User: What surface does this nanobody cover on its target, a bacterial anti-sigma factor antagonist?

Target: MAVFQYSSTKHGGVTVIHIGGSLDAETSPKFDSKIKGEIDKGARKIVCNMAHLDYIASAGLGVLIAANDILSKQGGEIRLSAMNEKIKKIFKLLGFIRLFKLFESDQKAIDSFKGL

Starting nanobody: QVQLVETGGGLVQAGGSLRLSCAASGNISGIATIGWFRQAPGKQRELVAAIILGGVLNYADSVKGRFTISRDNTKGSVYLQMNSLKPEDTAVYYCAAKELLPENKVIEYWGRGTQVTVSS

This is the structural model for those sequences.
């Protein structure tokens, strides 16, 4: 049973989220609640690791876009890491690749926030 | 199934303006991206402007500040206002819509295109 998996850790001023499994219409509300909870607790610089994400539907993409919009108004941002080639192709085909900064690893994404 | 029909192309002098229209019909509820692509002779098709997930605007760098994409929510029509046209904007302009289906499958819908020619 491939359910949505979510975990988060802090690395200095950066919140690192790992997501896995499937983001669809049924699981996206849980992702929305979790990431908004991080923002409510003060997260501003977020790395979202997507290495184990098998599937993403429009609802899941919408959660990422909405969270990034909220963060931008608070001086923050979501940056993506470790996107597998299957998900990256979807992002390219739909035009999402230009909306986010993409990094090969969590550490590179974390380091990218040092100038902020 | 989605059908797309472009109108508004033509011949215009450099510095001029054109407004392209794309009438979308059929079941558009699942469309994740809708917008405009263009292809000049001998070149690859490239993004011009798109609306993503009902509101996020994405423009090619070469058209930022000159082109504006918009949507009539009541009609489902998508428009491209093209100002300060340059000869390099000469191309066939296509309306395209992209639907994300289960299992990471993307279906693309394309209009037949409309010619835009910008004379110097």
């Amino acid at each position: 049973m491939a359910v949505f998996q979510y975990s988060s850790t802090k690395h200095g001023g950066v919140t690192v989220i790992h997501i896995g499994g499937s983001l669809d219409a049924e699981t996206s509300p849980k992702f929305d609640s979790k990431i908004k909870g991080e923002i409510d607790k003060g997260a501003r610089k977020i790395v979202c690791n997507m290495a184990h994400l098998d599937y993403i539907a429009s609802a899941g993409l919408g959660v990422l876009i909405a969270a990034n919009d909220i963060l931008s108004k608070q001086g923050g941002e979501i940056r993506l890491s470790a996107m597998n080639e299957k998900i990256k192709k979807i992002f390219k085909l739909l035009g999402f690749i230009r909306l986010f900064k993409l990094f090969e690893s969590d550490q590179k994404a974390i380091d990218s926030f040092k100038g902020l | 199934q989605v059908q797309l029909v472009e109108t508004g192309g033509g011949l215009v002098q450099a510095g001029g303006s054109l407004r392209l229209s794309c009438a979308a019909s059929g079941n558009i509820s699942g469309i994740a991206t809708i917008g405009w692509f263009r292809q000049a002779p001998g070149k690859q098709r490239e993004l011009v402007a798109a609306i993503i997930l009902g509101g996020v605007l994405n423009y090619a760098d070469s058209v930022k500040g000159r082109f504006t994409i918009s949507r009539d929510n009541t009609k489902g029509s998508v428009y491209l206002q093209m100002n300060s046209l340059k000869p390099e904007d000469t191309a066939v302009y296509y309306c395209a819509a992209k639907e994300l289906l289960p299992e990471n499958k993307v279906i693309e819908y394309w209009g037949r295109g409309t010619q835009v020619t910008v004379s110097s």

Reply: The modelled site is a largely hydrophobic patch of helices and adjoining loops, with some polar and charged side chains. All structures and changes in binding described here are predicted, not measured. Numbering runs sequentially along each chain, without an antibody scheme.

User: The first step is L53F, in the nanobody's CDR2. Would binding suffer?

Reply: Yes, it is predicted to suffer. Neither the starting design nor this variant has a reliable placement on the target, so contacts cannot explain the difference. The starting sequence remains the working design.

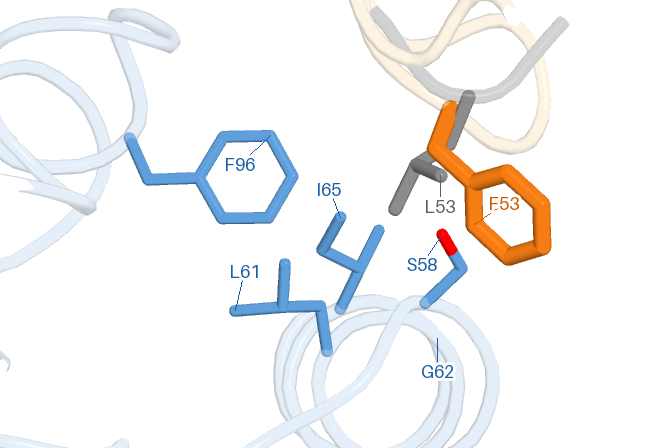
L53F near target L61, I65 and F96, with the old side chain gray, the new one orange and target residues blue. Here and below, any dashes link polar atoms that lie close in one sampled model; some don't hold up in repeat predictions, and the text doesn't count them.

User: What is the verdict on N58D, also in CDR2: tighter, looser or the same?

Reply: Tighter, by prediction. With asparagine the placement is uncertain, whereas with aspartate the nanobody settles into a definite pose, its D58 lying against target R98 and forming a salt bridge. Swapping a neutral amide for a similarly sized carboxylate plausibly gives that arginine a charge partner. N58D joins the working design.

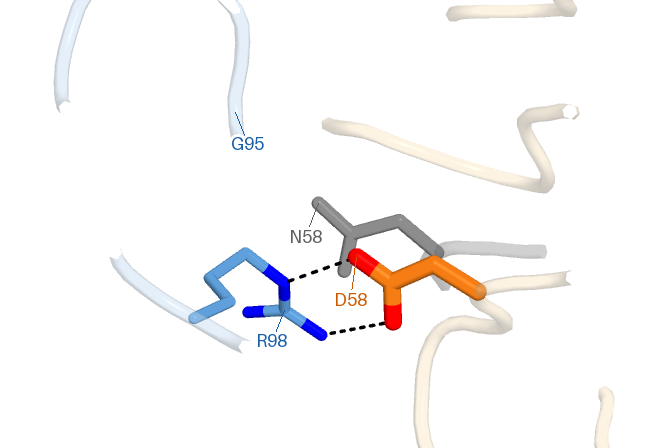
N58D with target G95 and R98.

User: What would L100S, in CDR3, do to target engagement?

Reply: Probably weaken it. The nanobody's L100 rests against target A57, I90 and L94, and with serine the pose becomes uncertain. A small polar side chain is presumably a poor cover for this greasy patch. Leucine stays.

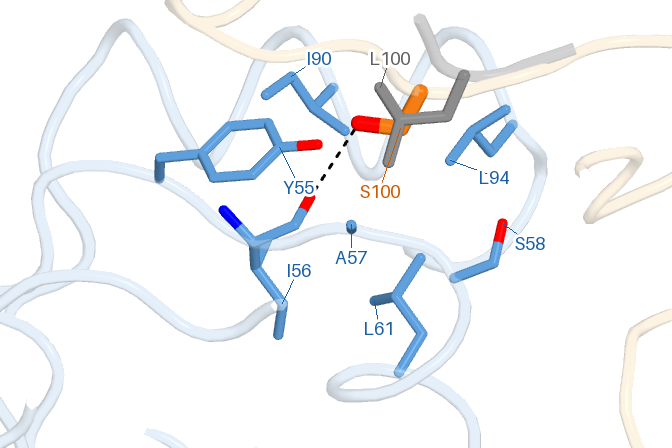
L100S with target residues including A57, I90 and L94.

User: Would K98F, in CDR3, bind better or worse than the working design?

Reply: Worse, in the prediction. The nanobody's K98 lies along target L93 and L94 and hydrogen bonds to the backbone of L93. Phenylalanine gives no dependable pose. Lysine offers both a hydrocarbon stem and a polar tip, and a ring probably cannot fill both roles, so lysine is kept.

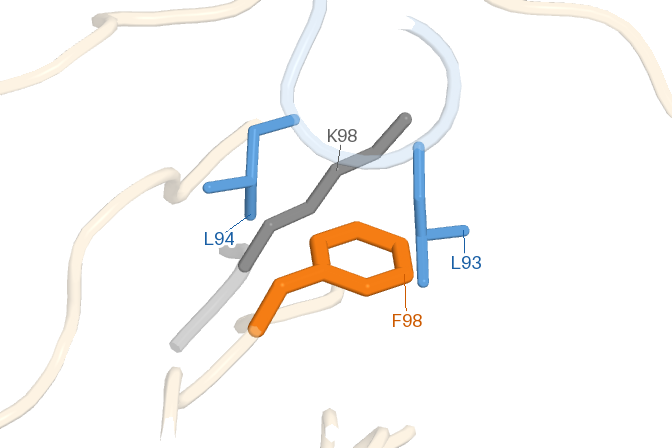
K98F beside target L93 and L94.

User: Is A32V, in CDR1, likely to make the nanobody stickier?

Reply: Yes, it is expected to be stickier. Alanine touches target L94, while valine reaches both L94 and F96. Its extra methyl groups seem to fill space between these hydrophobic side chains, though the nanobody's L53 gives up contact with target S58. A32V is carried forward alongside N58D.

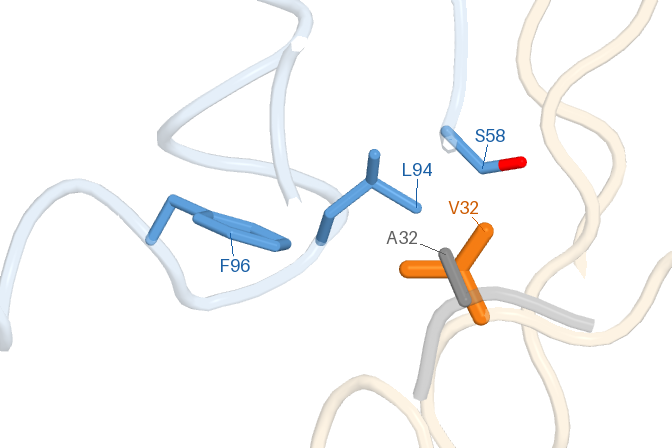
A32V with target S58, L94 and F96.

User: If L101P were made in CDR3, would binding suffer?

Reply: No, predicted binding improves greatly. Leucine and proline both only graze target Y55, and the differences appear further along the loop. The nanobody's P102 gains a backbone hydrogen bond with Y55. Its N104 gains a hydrogen bond to target K86, while losing one to the backbone of target D54 and its contact with I90. Replacing leucine may let the loop sit more favorably. The working design now includes L101P.

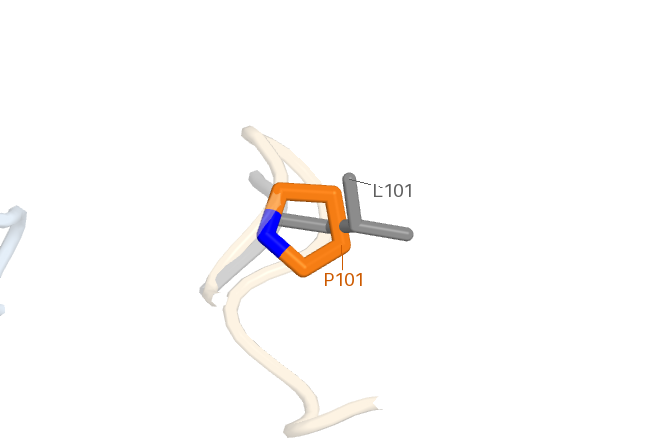
L101P, with no target residue near enough to be drawn.

User: Does D58K, in CDR2, come out tighter, looser or the same?

Reply: Much looser, as computed. The salt bridge to target R98 disappears, and lysine merely brushes target L99. The nanobody's T33, L47 and I52 lose contact with target L94, R98 and G95, respectively, although its L53 picks up G62 and its N104 picks up I90. Placing a positive charge near arginine probably unsettles this side of the interface. Aspartate stays.

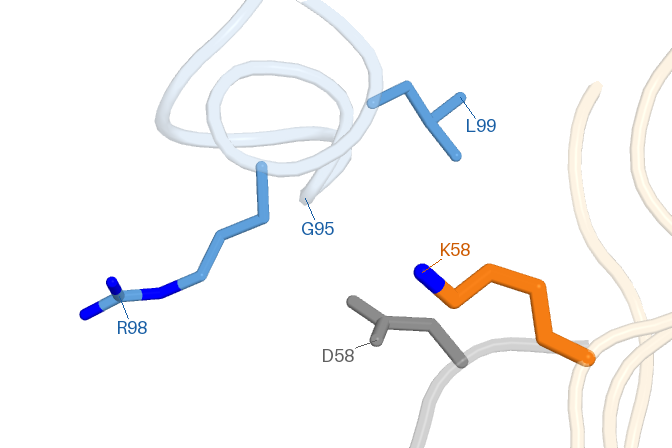
D58K with target G95, R98 and L99.

User: What consequence do you predict for P102M, in CDR3?

Reply: Probably much weaker engagement. Proline's backbone hydrogen bond with target Y55 is lost, and methionine hardly meets that residue. The nanobody's N104 also lets go of its hydrogen bond to target K86, returning to the D54 backbone and I90. Proline's restricted backbone may be what holds this turn in position, and P102 is retained.

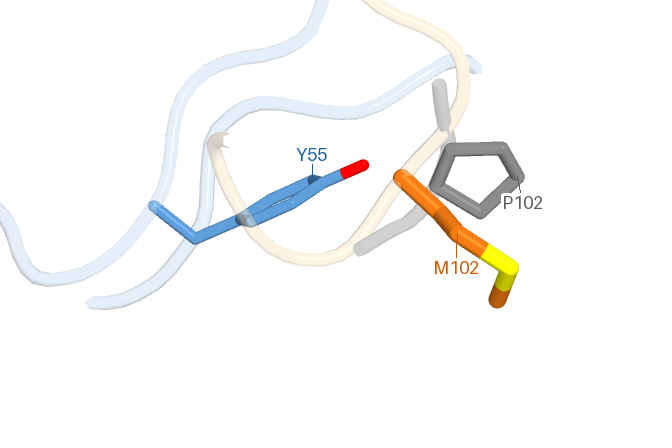
P102M next to target Y55.

User: Would V106L, in CDR3, fare better or worse than the working design?

Reply: Far worse, according to the prediction. The nanobody's V106 nestles against target I90, L93 and L94, and with leucine no trustworthy pose emerges. Both are hydrophobic, so shape is the likely issue: leucine is longer and branches further from the backbone. The working design keeps valine.

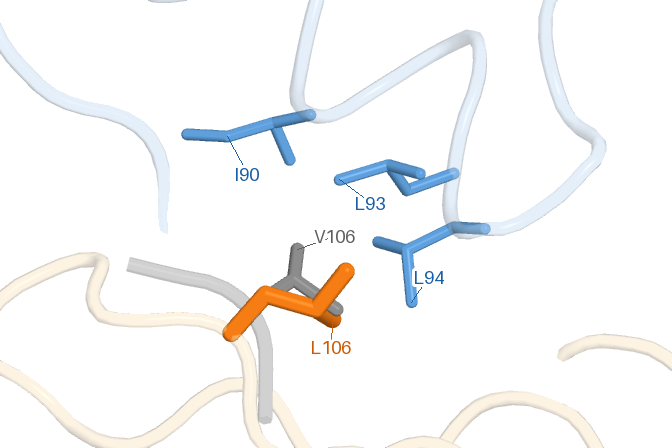
V106L with target I90, L93 and L94.

User: Is K98L, in CDR3, likely to add stickiness?

Reply: No, it is predicted to be far less sticky. Leucine still touches target L94 but cannot make lysine's hydrogen bond to the L93 backbone. The nanobody's N104 also leaves target K86 and meets I90. Together with K98F, this suggests that hydrophobic contact alone is insufficient here and that the polar tip matters. Lysine stays.

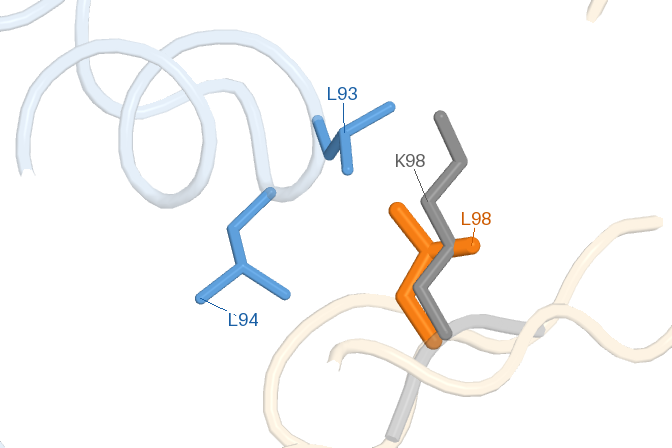
K98L beside target L93 and L94.

User: Would binding suffer with N104Y, in CDR3?

Reply: Yes, the predicted loss is large. The nanobody's N104 lies against target Y55 and K86, hydrogen bonding to K86 and the I56 backbone. Tyrosine keeps the packing and the bond to I56, and adds contact with I90, but loses the bond to K86. The ring may be a poor fit despite touching more of the target. Asparagine is kept.

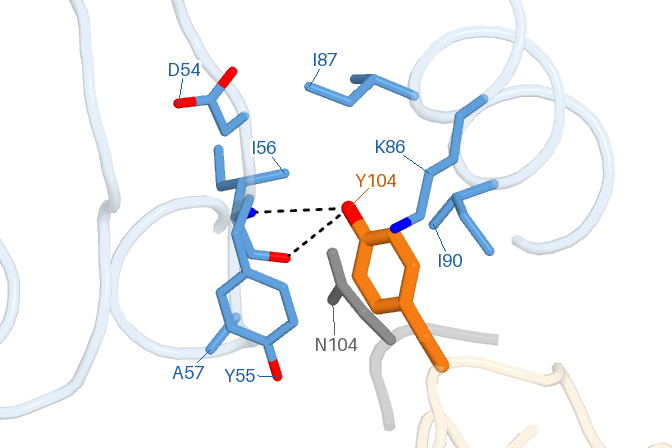
N104Y with target residues including Y55, I56, K86 and I90.

User: What about L53F in CDR2 on the current working design: tighter, looser or the same?

Reply: Looser again in the prediction, now with a pose to inspect. Leucine contacts target L61 and F96. Phenylalanine keeps both and spreads onto S58, G62 and I65, while the nanobody's V56 loses its own contact with I65. The ring may be gaining ground at its neighbor's expense. Leucine remains.

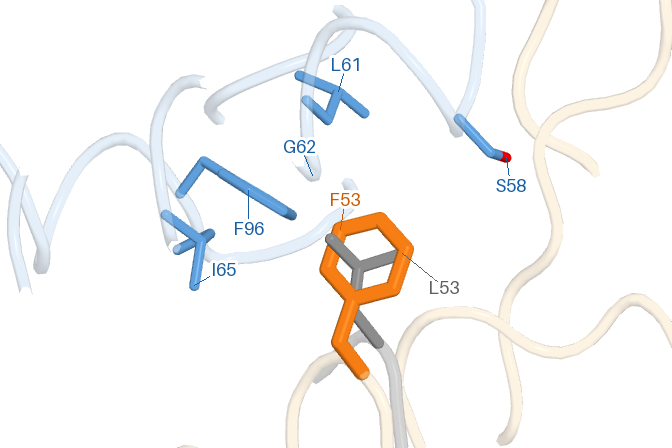
L53F with target S58, L61, G62, I65 and F96.

User: How would D58F, in CDR2, affect engagement?

Reply: It would probably weaken it sharply. Phenylalanine still lies against target R98 but cannot form a salt bridge. The nanobody's Y59 also loses its backbone hydrogen bond with R98, and its I52 parts from target G95. Touching the arginine seems a poor replacement for pairing with its charge, and D58 stays.

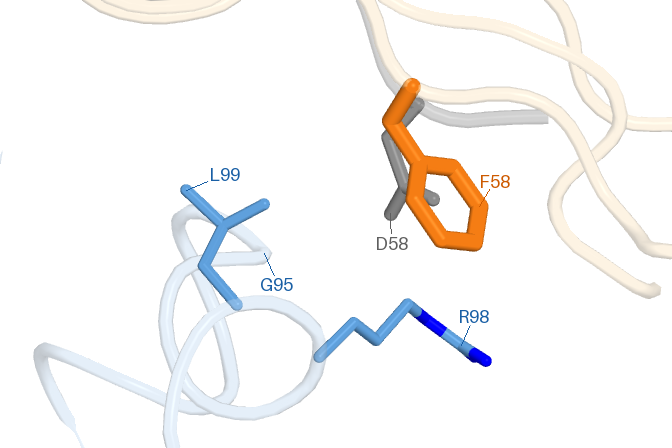
D58F with target G95, R98 and L99.

User: And would D58R bind better or worse than the working design?

Reply: Far worse, as modelled. The new arginine rests on target L99, with no salt bridge to R98. As with lysine, the nanobody's T33, L47 and I52 lose contacts, while its L53 gains target G62. Neutral and positive residues have all trailed aspartate here, which points to negative charge as the useful feature. Aspartate is retained.

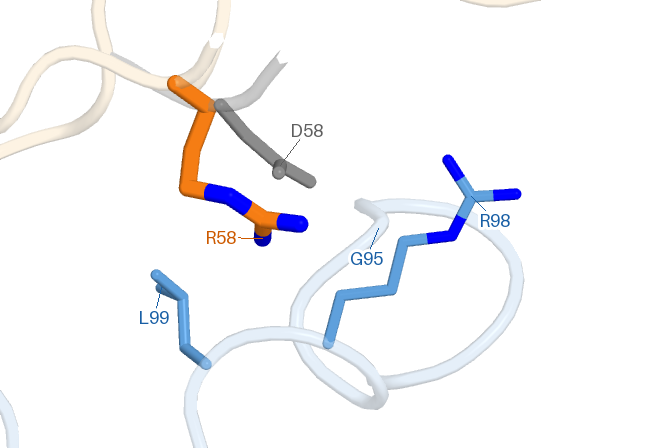
D58R with target G95, R98 and L99.

User: Is N104M, in CDR3, likely to make the nanobody stickier?

Reply: No, likely less sticky in the prediction. Methionine packs against target Y55, I56, K86, I87 and I90, but makes neither of asparagine's hydrogen bonds. Its flexible hydrophobic chain may partly compensate, since the setback is smaller than with tyrosine, which keeps the bond to I56. Hydrogen bonds alone therefore do not explain the order. N104 stays.

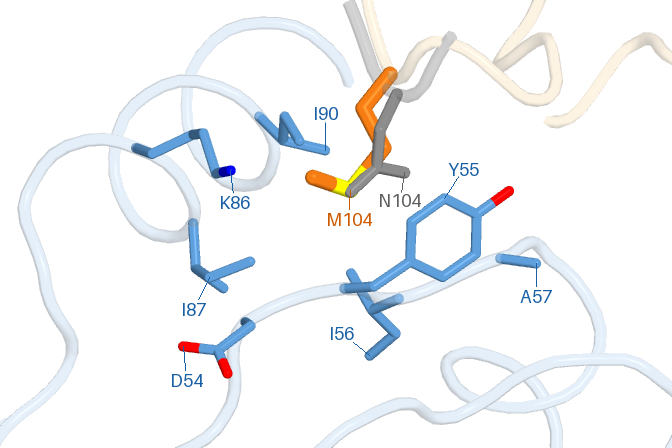
N104M with target residues including Y55, I56, K86, I87 and I90.

User: If P101Q were made in CDR3, would binding suffer?

Reply: No, it is expected to hold about steady. Glutamine, like proline, only skims target Y55. The nanobody's N104 gains contact with target I90 and loses its hydrogen bond to K86, and its I52 leaves target G95, so those losses need not be costly in themselves. The earlier gain from L101P may owe more to removing leucine than to proline's rigidity. The working design keeps proline.

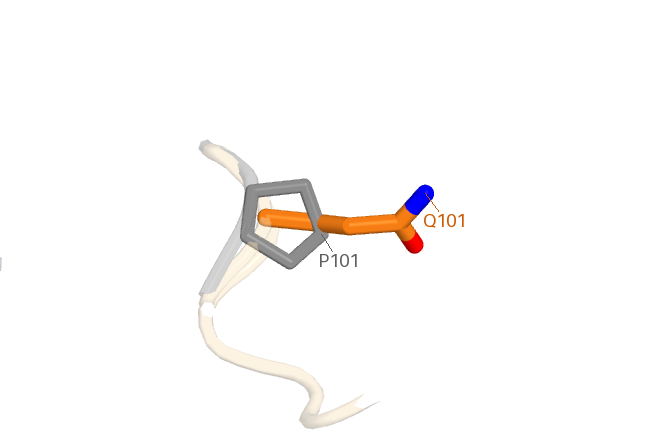
P101Q, with no target residue close enough to appear.

User: What is your verdict on N104G, in CDR3?

Reply: Much looser, by prediction. Asparagine's packing and hydrogen bonds vanish, leaving glycine in only faint contact with target Y55 and I90. Removing the side chain probably leaves a gap and may loosen the loop. Of the residues tried here, asparagine seems to balance size and polarity best, and it stays.

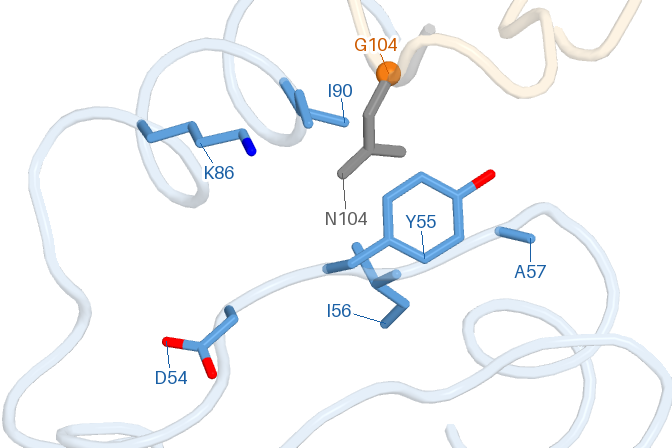
N104G with target residues including Y55, I56, K86 and I90.

User: What would L100V, in CDR3, mean for engagement?

Reply: Probably a steep decline. Leucine spans target A57, I90 and L94, while valine leaves the pose unresolved. Valine is hydrophobic but shorter, so this and L100S together suggest that the position needs leucine's reach. Leucine is kept.

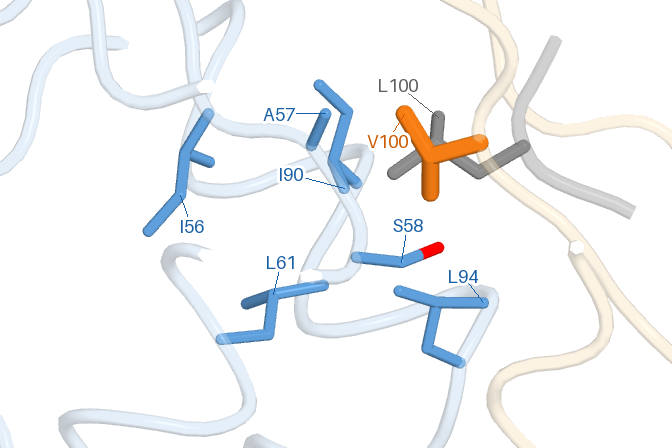
L100V with target residues including A57, I90 and L94.

User: Which design comes out best overall?

Reply: The one carrying the substitutions A32V, N58D and L101P. It is predicted to bind far better than the start, and its modelled interface is well defined.

Final nanobody: QVQLVETGGGLVQAGGSLRLSCAASGNISGIVTIGWFRQAPGKQRELVAAIILGGVLDYADSVKGRFTISRDNTKGSVYLQMNSLKPEDTAVYYCAAKELPPENKVIEYWGRGTQVTVSS

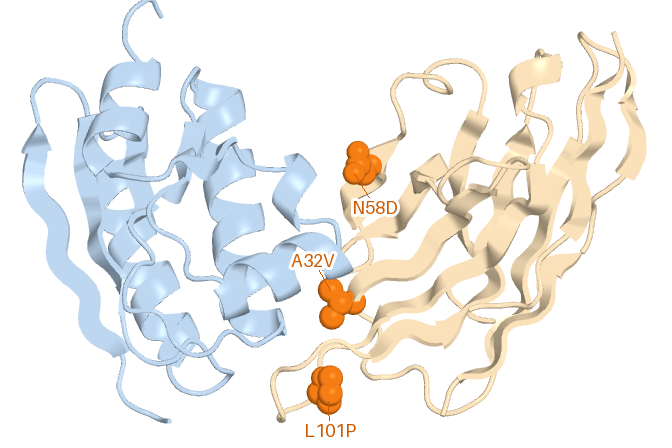
The whole final complex, with the target pale blue, the nanobody pale orange and side chains that differ from the start as orange spheres.

User: What does this target want from a binder?

Reply: The predictions favor closely fitted aliphatic side chains over the target's I90, L93, L94 and F96. On the nanobody, that means valine at 32 and 106 and leucine at 100, with leucine at 53 meeting target L61 and F96. The nanobody's I52 and V56 extend the cover toward target L99 and I65, and its T33 hydrogen bonds to the backbone of target L94, though these three positions are not varied.

Around that core, they favor specific polar partners. Nanobody D58 supplies a negative charge for target R98, which also meets the nanobody's framework L47 and Y59 backbone. Nanobody K98 offers a hydrogen bond to the target L93 backbone, and N104 fits by target Y55, I56 and K86. In the same loop, proline is favored at 102, while proline or glutamine serves at 101.

The changes to avoid, by these predictions, are a positive or neutral residue at nanobody position 58, a purely hydrophobic one at 98, leucine at 101, a shorter side chain at 100, added bulk at 53 or 106, and either enlarging or removing the side chain at 104. Fit and matching chemistry appear to count for more than simply touching more of the target.